# Nanobody mutations against an archaeal endonuclease

The target was an endonuclease from Archaea, possibly a single domain of it.

Target sequence: MREKRLYKPIIELFNKLGYHKVQKEVPIFENIITGKRVDLVFINGVKKSAVEVKVKDWEKALFQAYLNAYFFDKSYVALPKDIVDKLNLEIFKSYHVGVISVHKRHPEIVLEARGIAW

Starting nanobody (both chains numbered sequentially): QVQLQESGGGLVQPGGSLRLSCAASGLTFSNYFASWYRQAPGKERELVATTSPDGILTQYADSVKGRFTISRDNAKNTVSLQMNSLKPEDTAVYYCNLFDAYGGRYRSYWGQGTQVTVSS

Here is the predicted structure of the unmutated complex.
């Protein structure tokens, strides 16, 4: 399953959550961090949520989402349900990263993101 | 003033090992994501390995996964790259990078690089 096939269902989920603007493949400070791009950024007024979408590599997704948590109000990974069902969600929670489970293109937030407070 | 000093590069035969080290000063090291990049002549700089500030999360380029290990020692302000099963394709200048996203500072520092050459 290609990761980009999950974008539309996730965009619909965040639209229902009040995020009516989306940006795709967003570079993060290219002058400071070379080659980092965020799969999806959702915007609701001044609040921004980032989502990393992976179909297999949850460890890469977690690392990328944790880095994103420093730049955005909320940061999530989106992964297929069969992967999410095997995860230790406490690891994601400890890094302030939310988890979206996607089953047959139907997304569900199974762990809500908490921002890094400053 | 911030200083990054790489060491451990050199000439090694295919299948050999090297350990790179990067010593950092002038900063609060534990706030930084730490990474190793490399650049071969005529090629773009590429990420080799990266680790989170606490050293628990790591990521590797596919080409080095299983052969290279990044680690950090926050007490000694060092990040290291253990390189095993070296191939001629690993020949490059290797750069230490520290990125600080804590507290909205968004600063990145680079070392001067250390040469790794894998050749018969």
């Amino acid at each position: 399953m290609r990761e980009k096939r999950l974008y539309k269902p996730i965009i619909e989920l965040f639209n229902k959550l009040g995020y009516h603007k989306v940006q795709k493949e967003v570079p993060i400070f290219e002058n400071i961090i070379t080659g980092k791009r965020v799969d999806l950024v959702f915007i609701n007024g001044v609040k921004k949520s980032a989502v990393e979408v992976k179909v297999k590599d949850w460890e890469k997704a977690l690392f990328q989402a944790y880095l994103n948590a420093y730049f955005f109000d909320k940061s999530y990974v989106a992964l297929p349900k069969d992967i999410v069902d095997k995860l230790n969600l406490e690891i994601f929670k400890s890094y302030h990263v939310g988890v979206i489970s996607v089953h047959k293109r139907h997304p569900e937030i199974v762990l809500e993101a908490r921002g890094i407070a400053w | 003033q911030v200083q990054l000093q790489e060491s451990g590069g050199g000439l090694v035969q295919p299948g050999g090992s090297l350990r790179l080290s990067c010593a950092a000063s002038g900063l609060t090291f534990s706030n930084y994501f730490a990474s190793w990049y490399r650049q071969a002549p005529g090629k773009e700089r590429e990420l080799v390995a990266t680790t989170s500030p606490d050293g628990i999360l790591t990521q590797y380029a596919d080409s080095v996964k299983g052969r290279f290990t990044i680690s950090r020692d926050n007490a000694k302000n060092t990040v290291s790259l253990q390189m095993n099963s070296l191939k001629p394709e690993d020949t490059a200048v290797y750069y230490c990078n520290l990125f600080d996203a804590y507290g909205g500072r968004y600063r990145s520092y680079w070392g001067q690089g250390t040469q790794v050459t894998v050749s018969s």

All structures and binding outcomes here were predicted computationally, not measured.

## CDR2 and CDR3 around target Y66 and I32

The first variant put S52E into the starting nanobody, which served as the initial reference. S52, in CDR2, rested against the target's Y66. Predicted affinity decreased sharply, and no reliable binding pose emerged. A longer, charged side chain was probably hard to accommodate beside that aromatic ring.

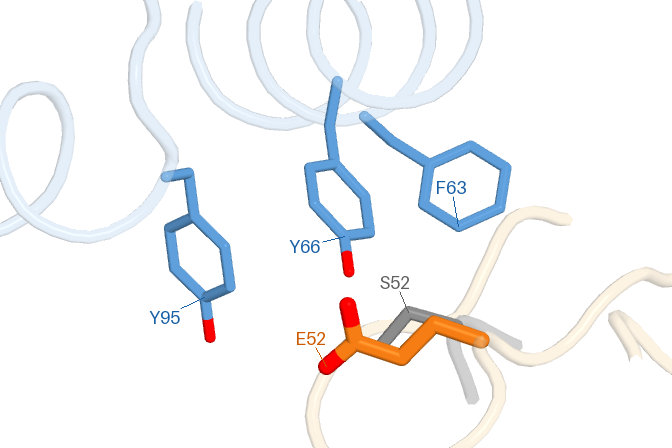
S52E near target F63, Y66 and Y95, with the old side chain in gray, the new one in orange and target residues in blue. Each close-up shows one of several predicted models, with close polar atoms joined by dashes; the text counts only contacts that most of the models share.

S52E/T58M/R107W/S108W added mutations in CDR2 and CDR3. Binder T58 only grazed target F63, R107 had no consistent contact, and S108 lay against target I32. Again there was a large decrease in predicted affinity, with no dependable pose. S52E had done that alone, so this said little about the other mutations.

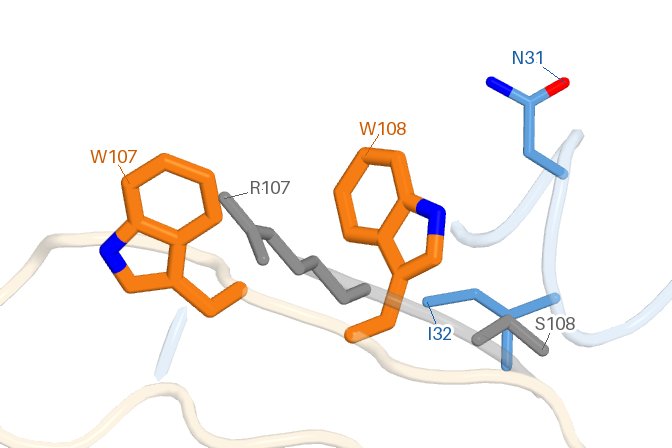
S108W and R107W with target N31 and I32.

F99L changed a CDR3 residue nestled among the target's I32, I33, L67 and F71. Predicted affinity decreased steeply, and the complex could not be modelled with confidence. With the loop in its starting form, leucine may have been too small to span that hydrophobic patch.

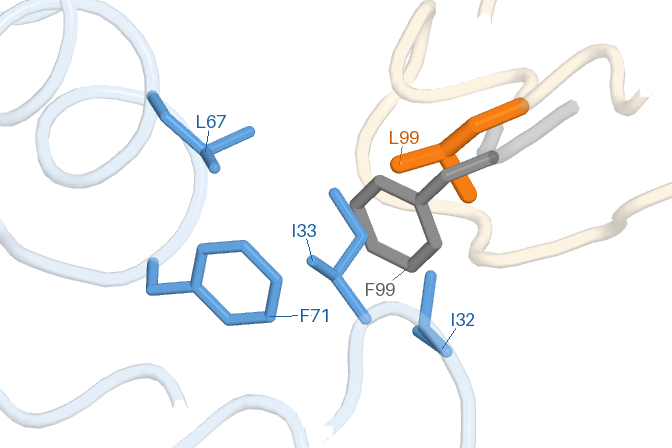
F99L among target I32, I33, L67 and F71.

S52T/F99L/G103R/S108T combined that leucine with mutations at S52 (against target Y66), G103 (brushing target W118) and S108 (against target I32). The decrease in predicted affinity was large, and the pose remained uncertain. The added mutations evidently did not make up for F99L.

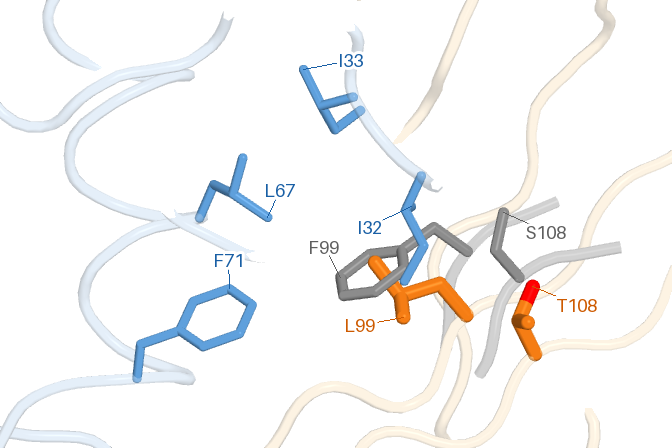
F99L and S108T beside target I32, I33, L67 and F71.

F99Y kept the ring that met target I32, I33, L67 and F71, and added a hydroxyl. This brought a large decrease in predicted affinity and left no trustworthy pose. Burying a hydroxyl without a hydrogen-bond partner is costly, which may have been the problem here.

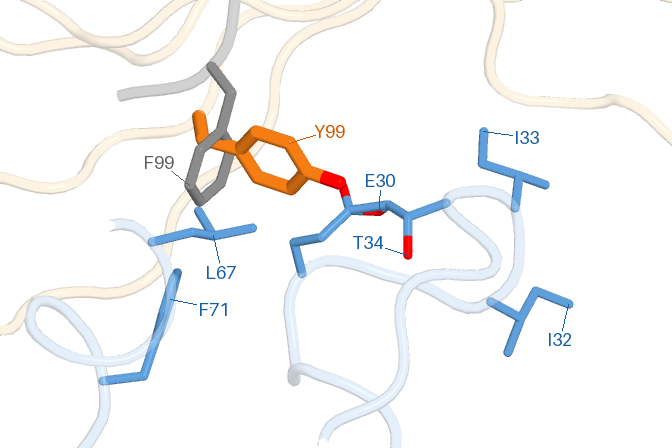
F99Y with target E30, I32, I33, T34, L67 and F71.

## The helical face from target F63 to F71

F33W enlarged the CDR1 residue that sat against the target's F63, Y66, L67 and Y70. Predicted affinity decreased heavily, and no clear binding mode was found. The site likely fitted phenylalanine too closely to admit an indole.

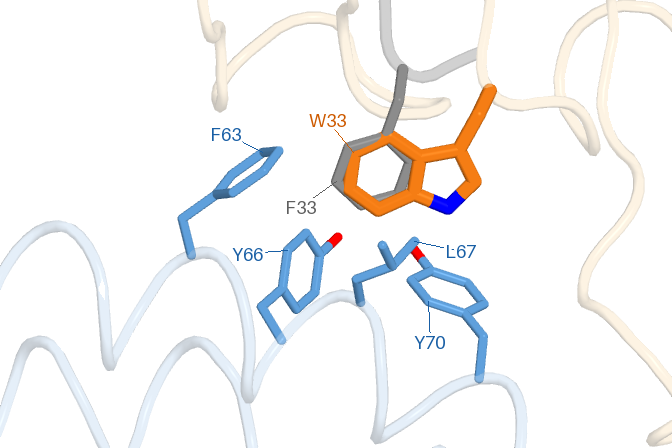
F33W facing target F63, Y66, L67 and Y70.

S52T by itself added a methyl group to the serine beside target Y66. The result was a large decrease in predicted affinity. T52 touched target F63 as well as Y66, and binder Y106 reached target I32, while binder Q59 lost its packing against target K60. These modest shifts did not explain so large an effect.

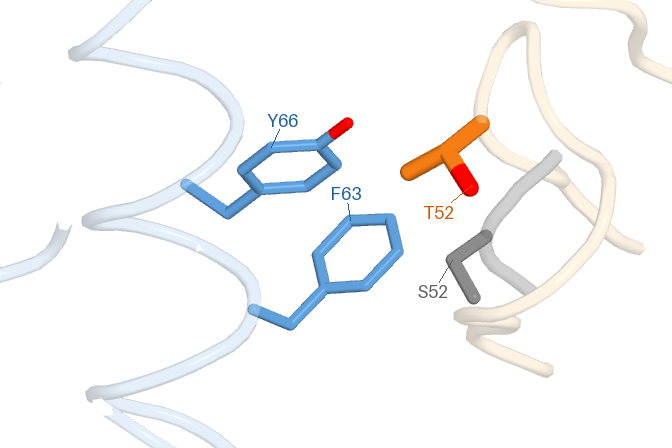
S52T next to target F63 and Y66.

S52T/D100Y/A101I/G103R joined that threonine to mutations in CDR3. Binder D100 had no stable target contact, A101 touched target Y70, and G103 skimmed target W118. Predicted affinity increased, and this variant became the reference.

T52 again met target F63 and Y66, and Y100 still had no steady partner. I101 covered target Y70 and F71, and R103 lay against W118. Binder G104 gained a backbone-to-backbone hydrogen bond with target Y70, while binder Y106 touched target I32 and bonded to the backbone of N31. In exchange, binder L57 left target Y66, and binder F99 and Y106 left target F71. Since S52T alone had been unfavorable, the gain probably depended on a reseated CDR3, though this variant could not single out a mutation.

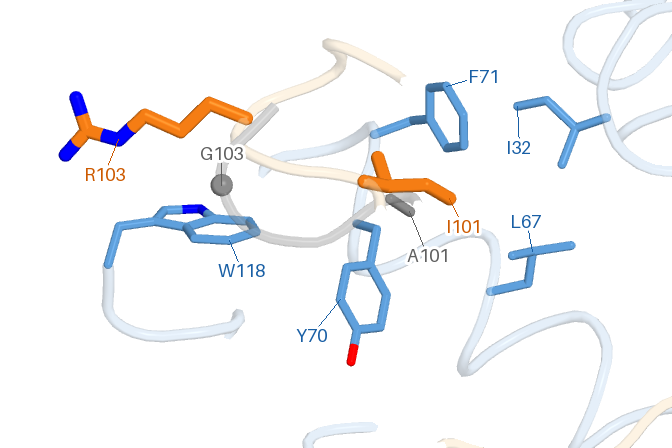
A101I and G103R with target I32, L67, Y70, F71 and W118.

## Target W118 and the patch around Y95

Y102R replaced the CDR3 tyrosine that leaned on the target's W118. Predicted affinity decreased sharply from the new reference. R102 still reached W118, but binder Y106 lost its hydrogen bond to target N31. A flexible, charged chain may have supported the loop less well than a ring.

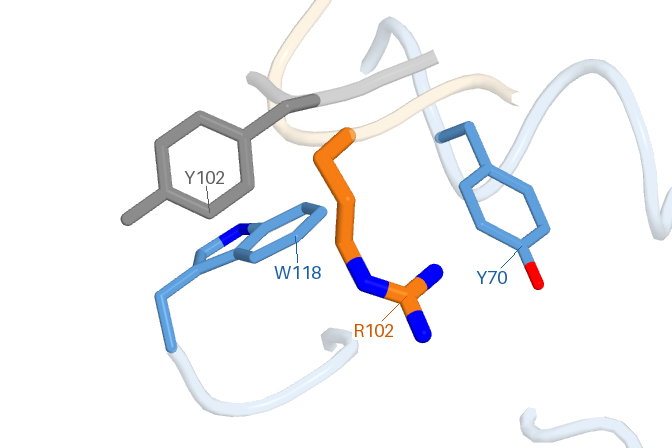
Y102R near target Y70 and W118.

F33L/I56L/L57Y/F99V touched every CDR. Binder F33 lay on the target helix bearing F63 and Y70, I56 grazed target Y95, L57 contacted target L62, F63 and Y95, and F99 met target I32, I33 and L67. A large decrease in predicted affinity followed, without a credible pose. Lost bulk at 33 and 99 or crowding at 57 could each have contributed.

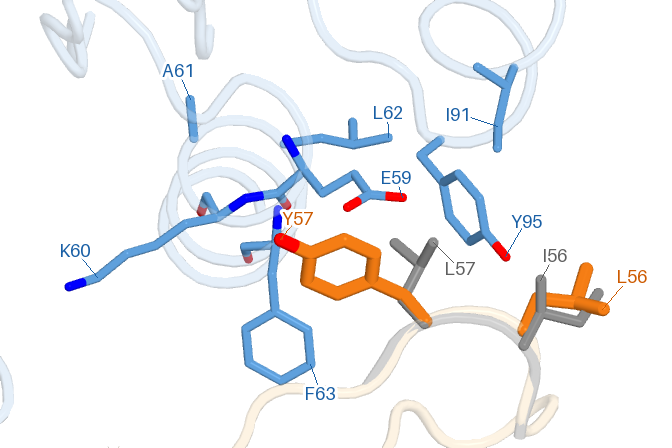
L57Y and I56L, laid onto the reference pose, with target E59 through F63, I91 and Y95.

L57I only moved the branch point of the side chain contacting target L62, F63 and Y95. Predicted affinity decreased by a wide margin. I57 kept the same partners, so the contacts gave no explanation. Branching closer to the backbone may have spoiled the fit or strained CDR2.

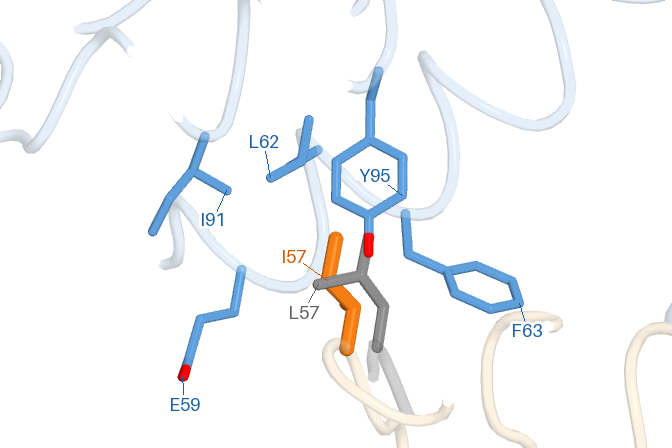
L57I with target E59, L62, F63, I91 and Y95.

F33Y/T51Y/I101E/Y102L altered binder F33 on the helical face, T51 at the fringe of target F63, I101 on target Y70 and F71, and Y102 on target W118. Predicted affinity decreased greatly, and the nanobody had no well-defined placement. A carboxylate against aromatic rings was one plausible cause, but the effects could not be separated.

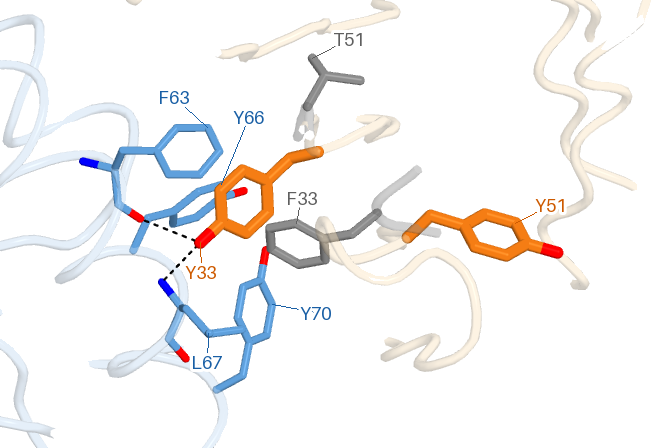
F33Y and T51Y with target F63, Y66, L67 and Y70.

In T50I/L57V/I101Q/Y102M, the replaced residues were T50 on target F63, L57 on L62, F63 and Y95, I101 on Y70 and F71, and Y102 on W118. This variant showed a large decrease in predicted affinity and no reliable pose. Valine shared the early branching of L57I, and glutamine put a polar group on a hydrophobic patch, so either may have mattered.

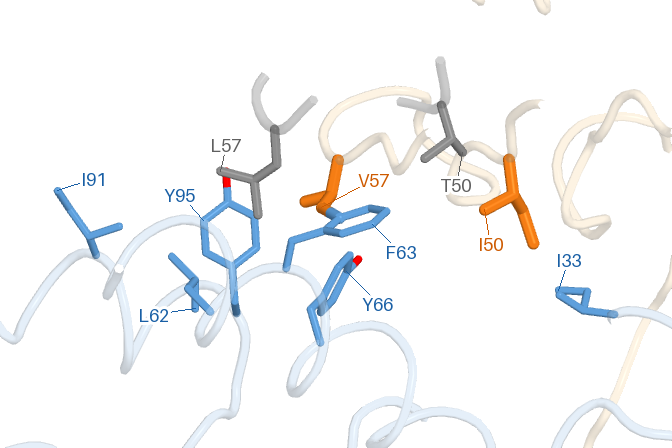
L57V and T50I with target I33, L62, F63, Y66, I91 and Y95.

P53M/I101V/Y102W/R103K changed binder P53, which lightly brushed target Y66 and Y70, along with I101 (on Y70 and F71) and Y102 and R103 (both on W118). Predicted affinity decreased. M53 reached target Y70, V101 kept isoleucine's partners, and W102 shifted to target Y70, I116 and A117. K103 formed a backbone-to-backbone hydrogen bond with Y70, while binder Y106 lost its bond to target N31. The new contacts may not have repaid the move away from W118.

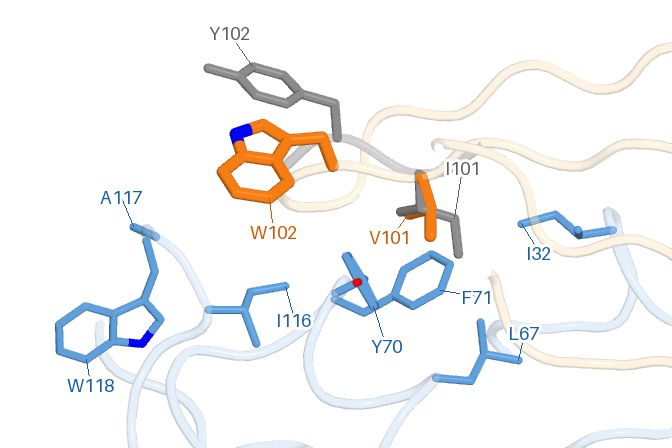
I101V and Y102W with target I32, L67, Y70, F71, I116, A117 and W118.

Y102M alone exchanged the ring on target W118 for a flexible, nonpolar chain. Predicted affinity decreased, though less than with arginine. M102 still touched W118. Together, these single mutations suggested that a ring suited this spot and that a charge carried an extra cost.

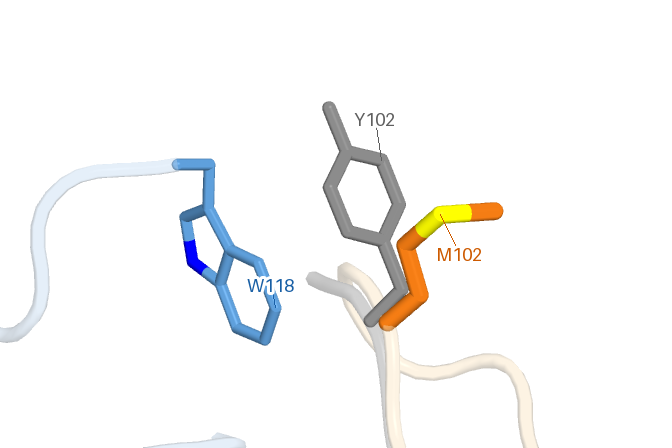
Y102M beside target W118.

T50K/L57V/F99Y/Y102A mutated binder T50 (on target F63), L57 (on L62, F63 and Y95), F99 (on I32, I33 and L67) and Y102 (on W118). The decrease in predicted affinity was steep, and no convincing pose was obtained. A charge beside F63 and the lost ring at 102 were among several possible causes.

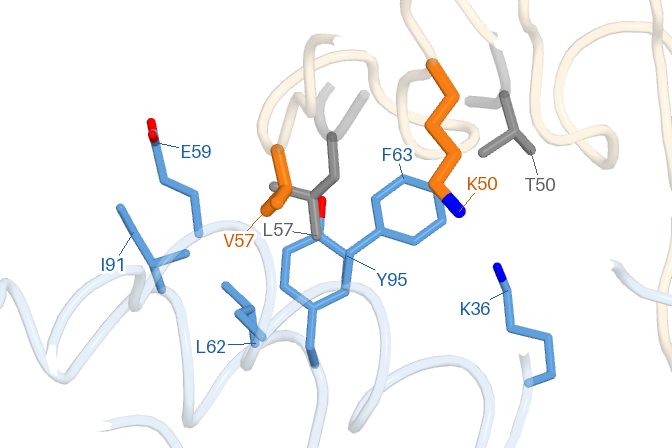
L57V and T50K with target K36, E59, L62, F63, I91 and Y95.

## CDR3 between target F71 and the F29 loop

I101A restored the starting alanine where isoleucine covered the target's Y70 and F71. Predicted affinity decreased. A101 still touched both rings, and binder F99 regained target F71. However, binder R103 left target W118, and the hydrogen bonds from binder G104 to target Y70 and from binder Y106 to target N31 disappeared. This isolated a contribution from isoleucine, whose bulk probably held CDR3 in position.

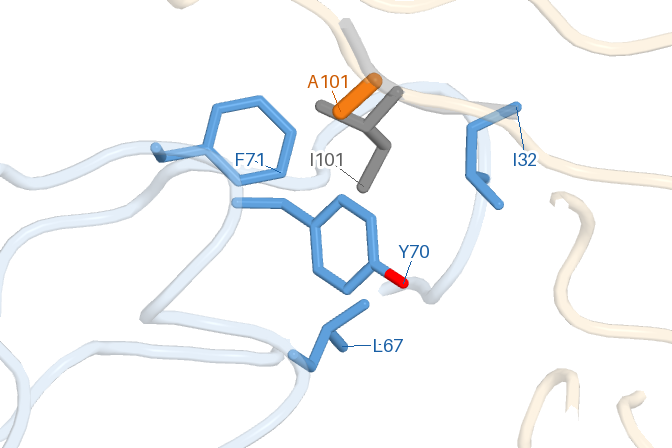
I101A with target I32, L67, Y70 and F71.

F99L was then tried in the current reference, where F99 contacted target I32, I33 and L67. Predicted affinity increased, making this variant the reference. L99 touched target F29 instead. Binder Y106 gained packing against target F29 and F71 and a hydrogen bond to the backbone of E30, while framework residue Y37 lost its bond to the backbone of target I32.

The same mutation had been strongly unfavorable in the starting nanobody. With I101 now covering target F71, the ring at 99 may have become dispensable, and a smaller residue could let Y106 settle closer.

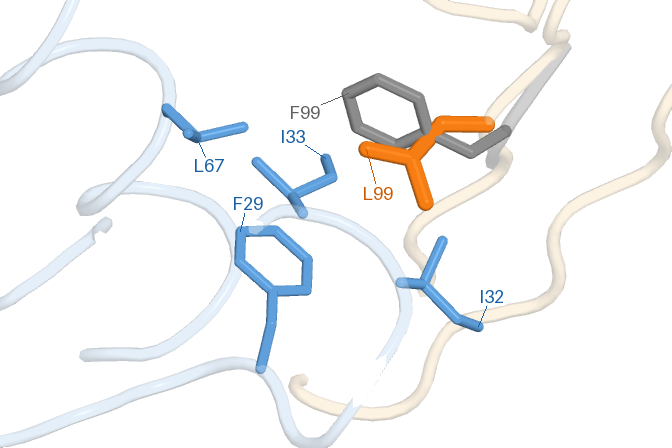
F99L with target F29, I32, I33 and L67.

F33N/T52L/I101A/Y106F changed binder F33 on the helical face, T52 on target F63 and Y66, I101 on target Y70 and F71, and Y106, which met target F29, I32 and F71 and bonded to E30. Predicted affinity decreased sharply, with no dependable pose. Lost hydrophobic surface and the missing tyrosine hydroxyl were possible causes, but none was isolated.

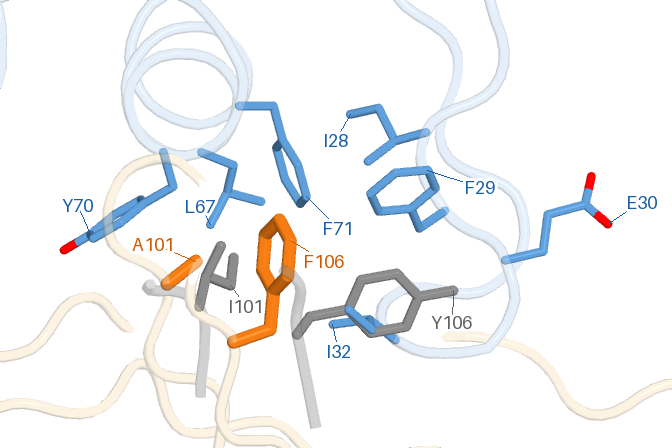
Y106F and I101A with target I28, F29, E30, I32, L67, Y70 and F71.

## What the predictions favor at this interface

The best design was the starting nanobody with S52T/F99L/D100Y/A101I/G103R. It had a confidently modelled interface and a large increase in predicted affinity over the start.

Final sequence: QVQLQESGGGLVQPGGSLRLSCAASGLTFSNYFASWYRQAPGKERELVATTTPDGILTQYADSVKGRFTISRDNAKNTVSLQMNSLKPEDTAVYYCNLLYIYRGRYRSYWGQGTQVTVSS

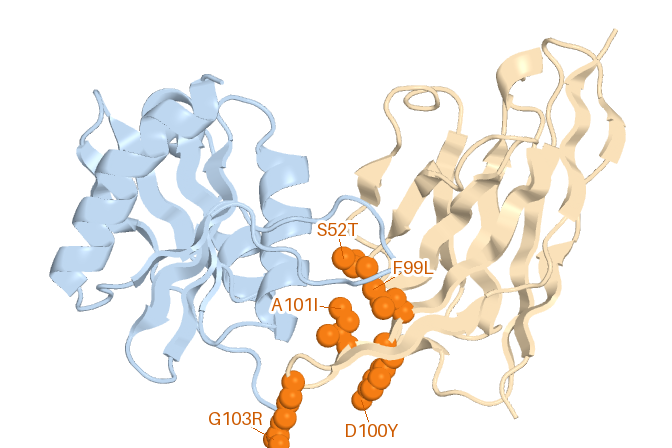
The final complex, with the target in pale blue, the binder in pale orange and side chains that differ from the start as orange spheres.

The predictions favored closely fitted hydrophobic side chains on the target's aromatic helical face: phenylalanine at binder position 33, leucine at 57 and isoleucine at 101. Around these, binder T50 and T52 rested on target F63, D54 hydrogen-bonded to target Y95, and Q59 lay against target K60 and F63.

In CDR3, the preferred design placed tyrosine at 102 and arginine at 103 against target W118. G104 bonded to the backbone of target Y70, and Y106 bridged target F71 and the F29 loop. Leucine at 99 was favored only after the earlier mutations were in place, and the separate worth of T52, Y100 and R103 in that design remained unknown.

The predictions argued against extra bulk at 33, glutamate at 52, isoleucine at 57, alanine at 101, arginine or methionine at 102, and tyrosine at 99 in the starting loop. Even conservative swaps could be costly, so shape and neighboring residues appeared to matter as much as hydrophobicity.